# Minibinder variants against Paenibacillus CheW

Target, the chemotaxis protein CheW: MDTLQGEQFIELSVGSETCALRIKDIHEIIKMQGVTDIPFSKPTVKGVINLRGRIIPVMSLRNLLGMPDESYTKTSRIIIICRHEELIGLIVDKVNHITAYEEIHSPLSAAYEESSHGVFLGIASRGEQLIGILELEGLLGN

Starting minibinder, 81 residues: SWMLERLLRELARAGDKDLEAILRVVKEAVPEIENPFLKRHARMVLAKLRKMKKDGDISKLKFYKGLAMVVIAFSIEIQNQ

Here is the predicted structure of the unmutated complex.
Amino acid sequence: MDTLQGEQFIELSVGSETCALRIKDIHEIIKMQGVTDIPFSKPTVKGVINLRGRIIPVMSLRNLLGMPDESYTKTSRIIIICRHEELIGLIVDKVNHITAYEEIHSPLSAAYEESSHGVFLGIASRGEQLIGILELEGLLGN
Amino acid sequence: SWMLERLLRELARAGDKDLEAILRVVKEAVPEIENPFLKRHARMVLAKLRKMKKDGDISKLKFYKGLAMVVIAFSIEIQNQ
Repeated sequence: MDTLQGEQFIELSVGSETCALRIKDIHEIIKMQGVTDIPFSKPTVKGVINLRGRIIPVMSLRNLLGMPDESYTKTSRIIIICRHEELIGLIVDKVNHITAYEEIHSPLSAAYEESSHGVFLGIASRGEQLIGILELEGLLGN
Repeated sequence: SWMLERLLRELARAGDKDLEAILRVVKEAVPEIENPFLKRHARMVLAKLRKMKKDGDISKLKFYKGLAMVVIAFSIEIQNQ
């Protein structure tokens, strides 16, 4: 079993739902800043930001999950993730806290891998709350 | 658990806005899930899907489709010989 047990996660909000992202996938978390629109980009790409001289594409987690956009608030954040040696910004509605989960289920089956255009690596639960652990490869489309 | 494997493939092929297909698959999956925690999680997803149908608001459908896929996939792993 390829397990997520023992890992730490950043718990975050998107709309009224809760997701998590492995700490090891995160480069840094920054406050919202102006996003420069890019013509002809995918609908999920909001534009680019300048992070200390680097031009980084920024995507909306709401859009990636098929949810309507909302105006940014004081709790909105950009999570910078590193993927295939490229930095990508992910806009989320709120970053809650760092946690580990006692109850995590992460399937390893060939059937799931074959169908893993999916959003999540696994699922954690806490009482009546289901928490999706984000699958960056499936979510970001590669 | 060939039934759950078929249902997982059907779920993956369902369009992200196809509430009826996703709802049908999850409804059919619940009785095939043996683990009581995973069965309860599948029922929770099913309840959310039914609420979406009642309310006519599928904005969270892709999110819950994703949760359903994980629940079904892990059920397959537990139940495989």

The site centred on a nonpolar patch of CheW formed by P107, Y112, F120, I123 and L130. Target S16, E17, L65 and M67 lay on one flank, and H105, S109, S125 and E128 lined other parts of the rim. The starting binder laid helix 4 across this surface, with helix 3 beside target E128 and L130 and helix 1 near target A111 and S115.

All structures and binding outcomes here were computed, not measured. Each mutant was made from the current lead, initially the starting design, and compared with it.

Mutant 1. Against the current lead, F37G + F63L likely lost on binding by a wide margin. Binder F63 had rested against target E17, L65, M67 and F120, whereas leucine reached only E17 and F120. Binder position 37 made no lasting contact with either residue in place. Thinner packing was a plausible cause, though glycine may also have destabilised helix 3.

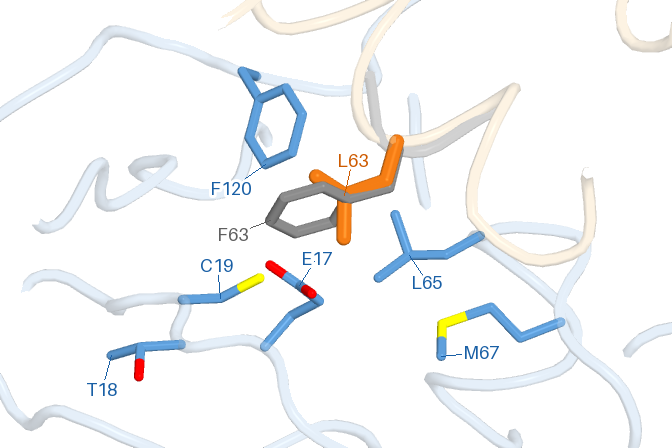
F63L beside target E17, L65, M67 and F120, with the old side chain gray, the new one orange and target residues blue. The close-ups each come from a single predicted structure, whose polar contacts are dashed; the text follows the consensus of the predictions, so the two can differ.

Mutant 2. S59T + E77P left the design a much weaker predicted binder. Binder E77 had lain along target P107, L108 and S109, hydrogen bonding to the backbone of the last two, and proline kept none of this. Binder T59 settled against target P68, which serine had only grazed. The loss probably came from the missing contacts, from proline distorting the end of helix 4, or both.

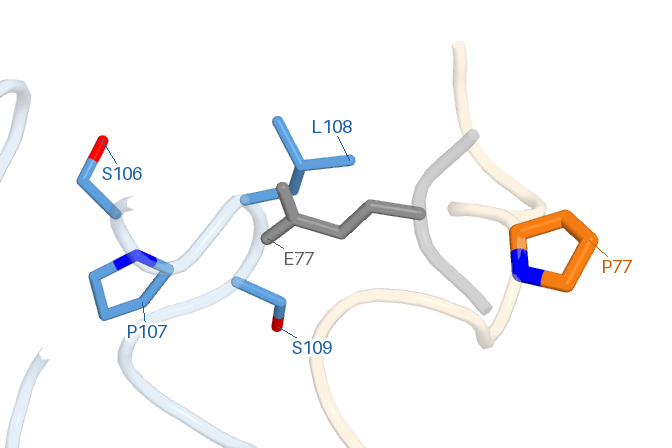
E77P with target S106, P107, L108 and S109.

Mutant 3. With K62I + F63L in place, the binder was predicted to underperform the current lead. Binder I62 still touched target L65 but gave up lysine's contact with V119 and its hydrogen bond to the L64 backbone. Binder L63 reached only target E17, and binder L67 came away from target L130. New contacts from binder F37 and M69 apparently did not compensate.

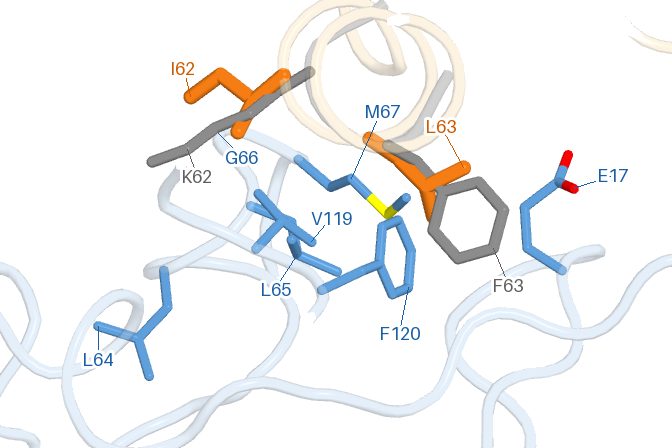
K62I + F63L near target E17, L64, L65, V119 and F120.

Mutant 4. For Y64T + V70N versus the current lead, a large advantage in predicted binding went to the lead. Binder V70 had nestled among target P107, Y112, F120, G122 and I123. Asparagine hydrogen bonded to Y112 but touched only that residue and I123, suggesting that an amide suited this nonpolar hollow poorly. Binder T64 also lost tyrosine's hydrogen bond and packing with target E17, although binder K48 gained a salt bridge there.

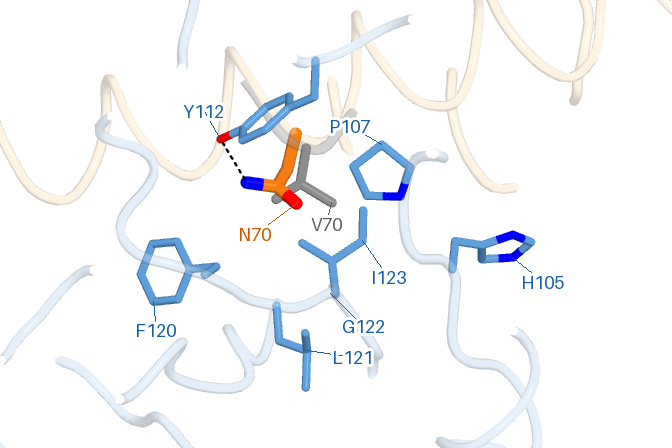
V70N among target P107, Y112, F120 and I123.

Mutant 5. The binder with K60H + E77M was a predicted hit comparable to the current lead, and neither edit was kept. Binder H60 exchanged lysine's salt bridge to target E17 and hydrogen bond to S16 for a hydrogen bond to E17 and contact with M67. Binder M77 lay against target P107 and L108 without glutamate's backbone hydrogen bonds. Gains elsewhere, including a bond from binder H41 to target S125, may have balanced the losses.

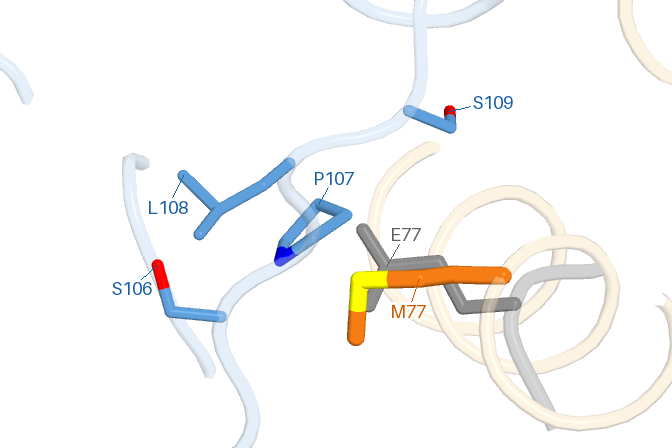
E77M alongside target S106 through S109.

Mutant 6. L67I + V70Q left the binder's modelled hold on the target looser than the current lead's. Binder L67 had spanned target F120, I123 and L130, while isoleucine met F120 alone. Binder Q70 hydrogen bonded to target Y112 and the F120 backbone but surrendered most of valine's packing. As with asparagine, polar bonds seemed a poor exchange for a close nonpolar fit.

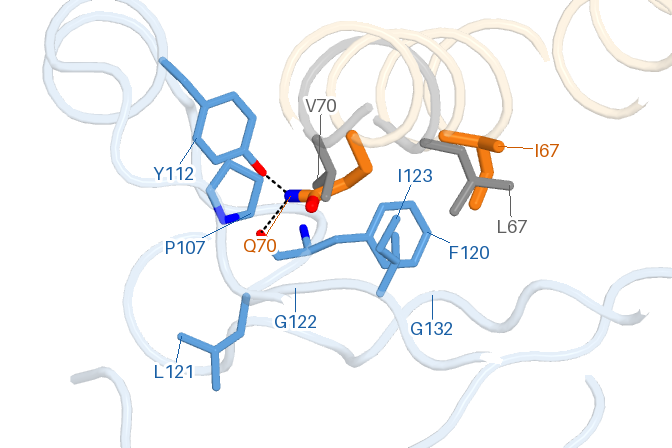
L67I + V70Q with target P107, Y112, F120 and I123.

Mutant 7. Against the current lead, L67I + V70Y likely lost heavily on binding. The binder could not be placed reliably on CheW, so its new contacts were unknown. Mutant 6 had carried the same isoleucine, which pointed to tyrosine as the source of the further decline. Its ring was presumably too large for the space valine had filled.

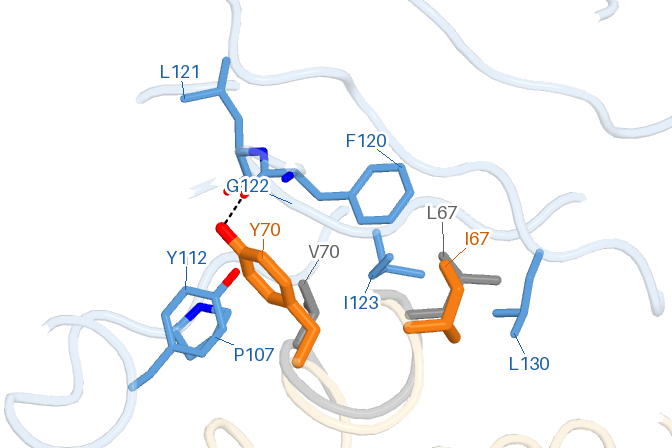
L67I + V70Y with target Y112, F120, I123 and L130.

Mutant 8. F37W + Y64P made for a far weaker binder in the prediction. No trustworthy arrangement of the complex emerged. In the current lead, binder F37 had no stable partner and binder Y64 hydrogen bonded to target E17. Proline would remove that bond and could disrupt helix 4, although a cost from tryptophan could not be excluded.

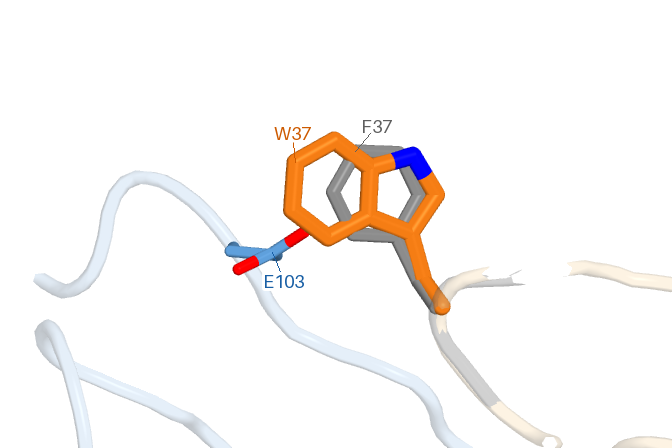
F37W near target E103, with the mutant laid onto the current lead's pose.

Mutant 9. With K62L + G66F in place, the binder was expected to fall far short of the current lead. Binder G66 had only brushed target F120, and phenylalanine extended over G118, V119 and F120. However, binder L62 lacked the hydrogen bond to the target L64 backbone, and binder L67 lost target L130. Despite several added contacts, the ring may have wedged helix 4 out of its close seating.

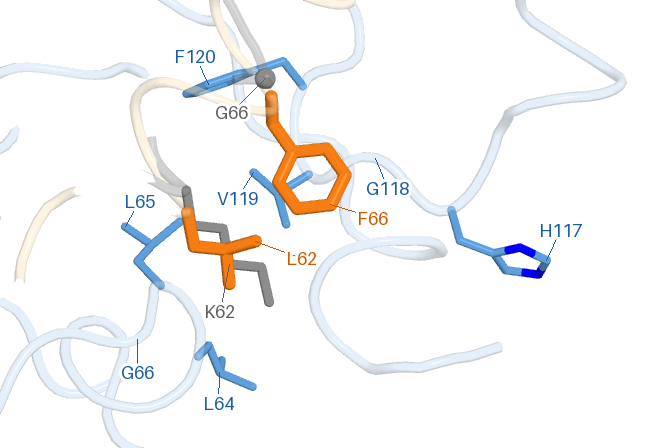
K62L + G66F beside target L64, L65, G118, V119 and F120.

Mutant 10. K60S + M69Y versus the current lead was a tie in computed binding, and the lead stayed unchanged. Binder S60 hydrogen bonded to target E17 in place of the salt bridge, while binder Y69 only skimmed S115, where methionine had rested. Binder H41 again found target S125. Together with mutant 5, this suggested that a neutral hydrogen bond donor could stand in for binder K60.

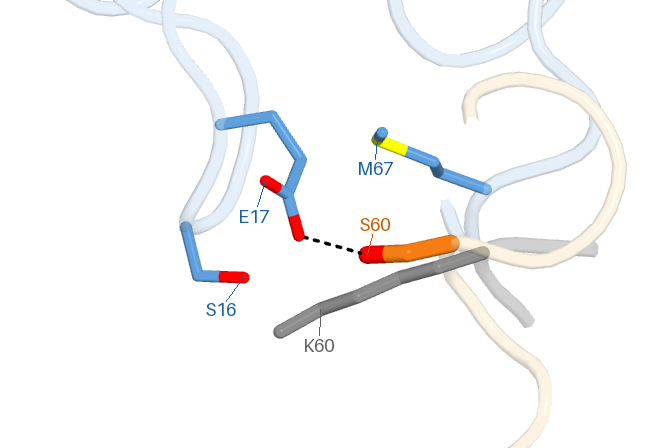
K60S with target S16, E17 and M67.

Mutant 11. The binder with V70Y + E77W was a much weaker predicted hit than the current lead. Its position on the target was too uncertain to assign contacts. Both mutants carrying binder Y70 behaved this way, consistent with crowding at the centre of the site, though replacing binder E77 may have contributed.

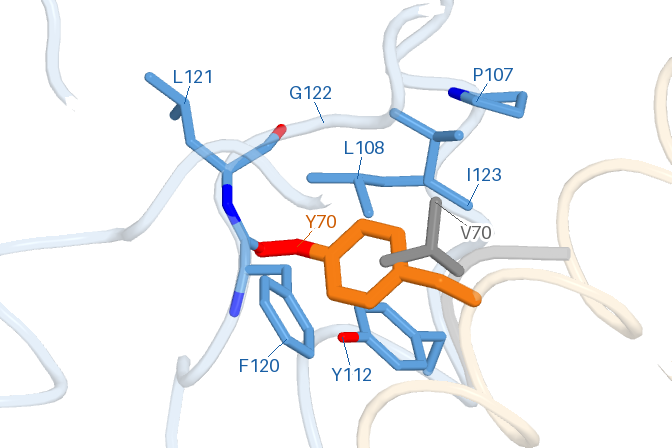
V70Y among target P107, Y112, F120 and I123.

Mutant 12. H41R + M44I left the binder's predicted hold on the target tighter, and this mutant became the current lead. Binder H41 had simply leaned on target L130. Arginine kept that contact and added hydrogen bonds to H105 and S125. Binder I44 preserved methionine's contacts with target E128 and L130, and binder L38 met target H105. Arginine's long reach and multiple donors plausibly suited this polar rim, but neither edit was tested alone.

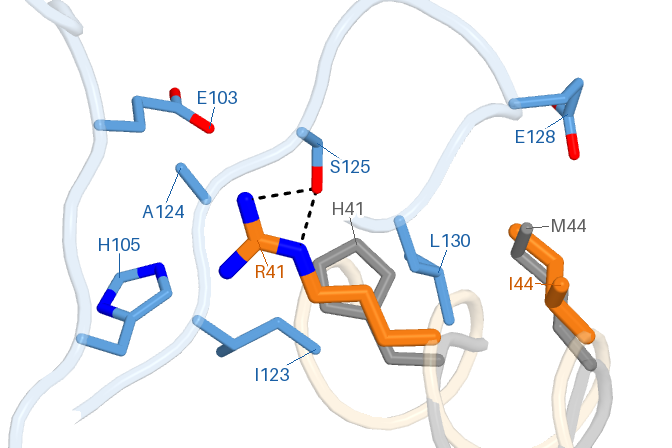
H41R + M44I with target H105, S125, E128 and L130.

Mutant 13. Against the current lead, K60E + F74L likely lost on binding. Binder E60 kept the hydrogen bond to target S16 but put a negative charge beside E17, where lysine had formed a salt bridge. Binder L74 retained phenylalanine's contacts with target H105, S106 and P107 and added I123. Charge repulsion was the simplest explanation, although binder R41 also lost its bond to target H105.

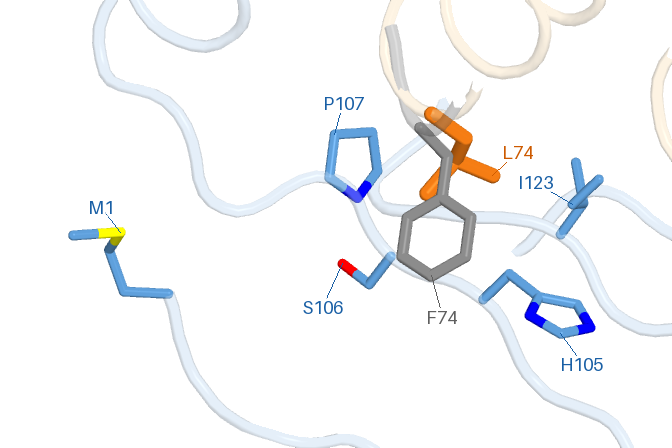
F74L beside target H105, S106, P107 and I123.

Mutant 14. A73W + I78F left the design a weaker predicted binder. Binder W73 touched target P107 and Y112, just as alanine had, and binder position 78 had no persistent partner before or after. The contacts did not explain the decline.

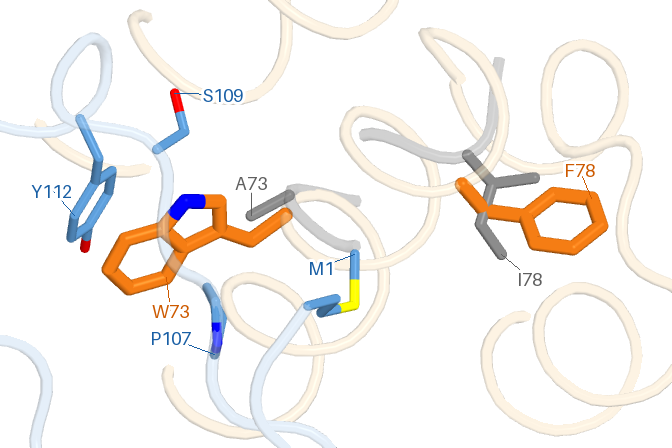
A73W + I78F with target M1, P107, S109 and Y112.

Mutant 15. With I44F + V45A in place, the binder underperformed the current lead in predicted binding. Binder F44 lost isoleucine's contacts with target E128 and L130, and binder A45 lost valine's glancing touch on L130. Binder R41 switched its hydrogen bonds from target H105 and S125 to the E128 backbone. The pair seemed to have unsettled the fit of helix 3.

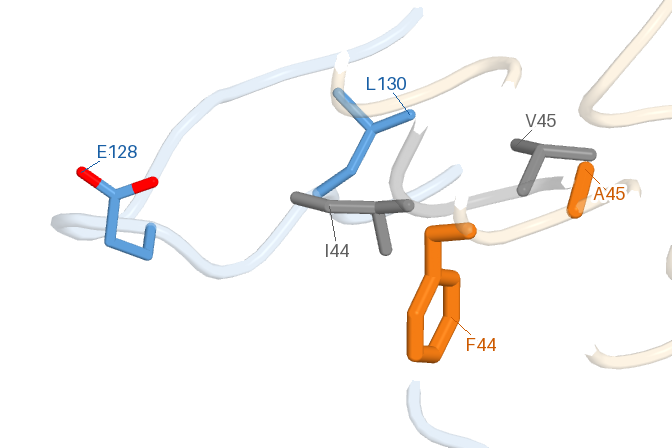
I44F + V45A near target E128 and L130.

Mutant 16. For F63I + A73W versus the current lead, computed binding strongly favored the lead. Binder I63 kept target E17, M67 and F120 and traded C19 for L65. Binder W73 added target S109 and A110 to alanine's contacts, but binder F74 lost target P107 and binder A12 lost target S115. Tryptophan may have displaced its neighbours, and isoleucine may have fitted less well than a flat ring.

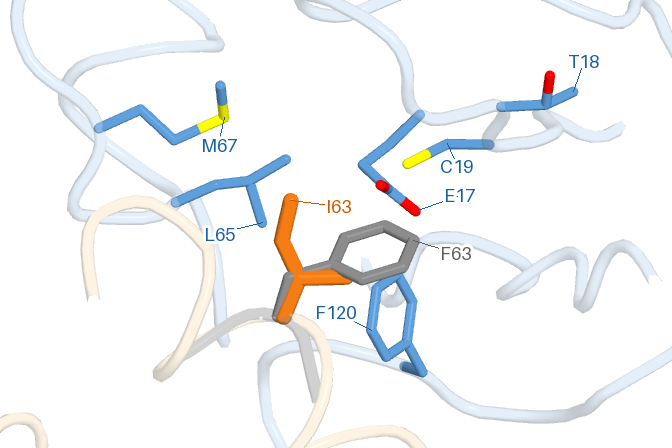
F63I among target E17, C19, L65, M67 and F120.

Mutant 17. The binder with F37E + F74K was a far stronger predicted hit and became the current lead. Binder K74 kept the ring's contacts with target H105, S106 and P107, adding a salt bridge to D2 and a hydrogen bond to the S106 backbone. Lysine's nonpolar stem and charged tip seemed well matched to this edge. Binder E37 reached target E103 and H105, despite sharing E103's charge. Binder R40 traded its salt bridge with target E128 for hydrogen bonds to S125 and the G127 backbone, and binder R41 bonded to the target I123 backbone. The gain could not be assigned to either edit alone.

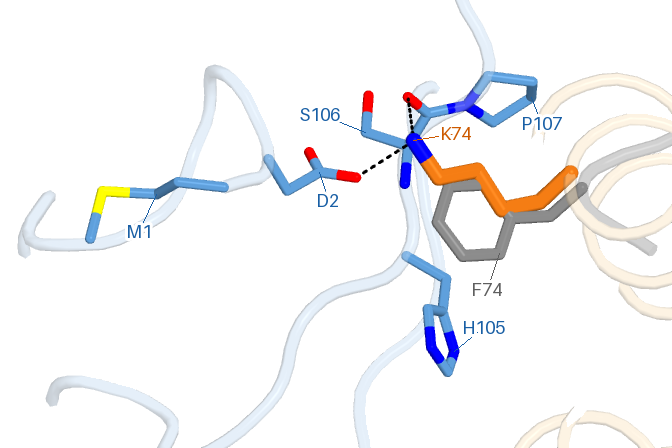
F74K with target D2, H105, S106 and P107.

Mutant 18. S59I + M69W left the binder's expected hold on the target much looser than the current lead's. Binder S59 had sat against target P68, and binder M69 against target S115 and S116. The mutant had no dependable placement, so contacts offered no explanation. Extra bulk at either spot was one possibility, although tyrosine at binder position 69 had been tolerated.

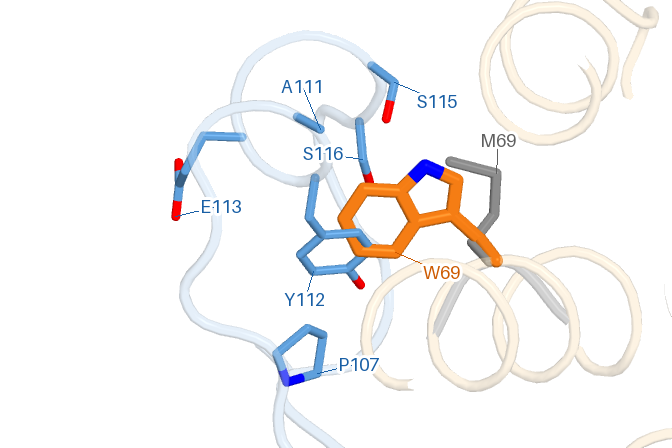
M69W near target Y112, S115 and S116, with the mutant laid onto the current lead's pose.

Mutant 19. Against the current lead, L38F + L67R likely lost a great deal of binding. Binder R67 kept target F120 and L130 and hydrogen bonded to the L130 backbone, but lost I123. Binder F38 touched target H105 as leucine had, while neighbouring binder E37 lost its contacts. Burying a charge in the nonpolar patch was a probable cost, perhaps compounded by the larger ring on helix 3.

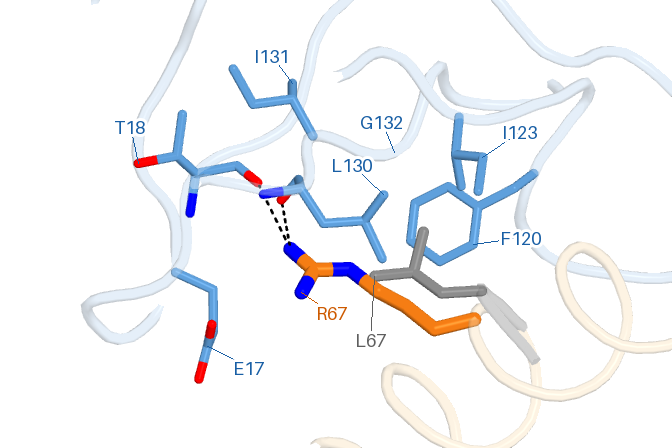
L67R among target E17, F120, I123 and L130.

The best design overall was mutant 17, which carried F37E + H41R + M44I + F74K. It was predicted to bind far better than the start, and its interface was modelled with confidence.

Final sequence: SWMLERLLRELARAGDKDLEAILRVVKEAVPEIENPELKRRARIVLAKLRKMKKDGDISKLKFYKGLAMVVIAKSIEIQNQ

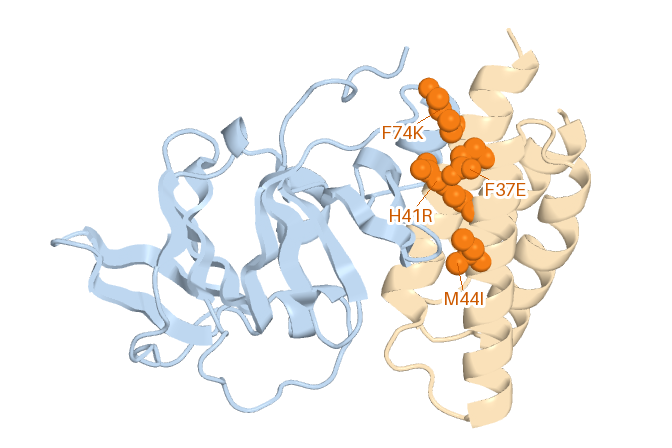
The final complex, with CheW pale blue, the binder pale orange and the side chains changed from the start as orange spheres.

At the centre of the site, the predictions favored closely fitted nonpolar side chains on binder helix 4. Binder F63 covered target M67 and F120, binder L67 spanned target F120, I123 and L130, and compact binder V70 filled the hollow by target P107 and Y112. Every mutant that changed one of these fared worse, as did those that enlarged binder G66 or A73. Because edits came in pairs, these preferences were inferences.

At the rim, the predictions favored polar partners. Binder K60 and Y64 engaged target E17, while binder K62 and E77 bonded to target backbone. Histidine or serine at binder position 60 and methionine at 77 were tolerated. The predicted gains came from two binder pairs: R41 with I44, combining hydrogen bonds to target H105 and S125 with aliphatic packing on L130, and E37 with K74, reaching target H105, S106 and D2.

The predictions argued against polar or bulky residues at binder position 70, a charge at 67, an acid at 60, an aromatic ring at 44 and proline in helix 4. Overall, they favored keeping the snug nonpolar centre and extending long, charged side chains to the polar groups around it.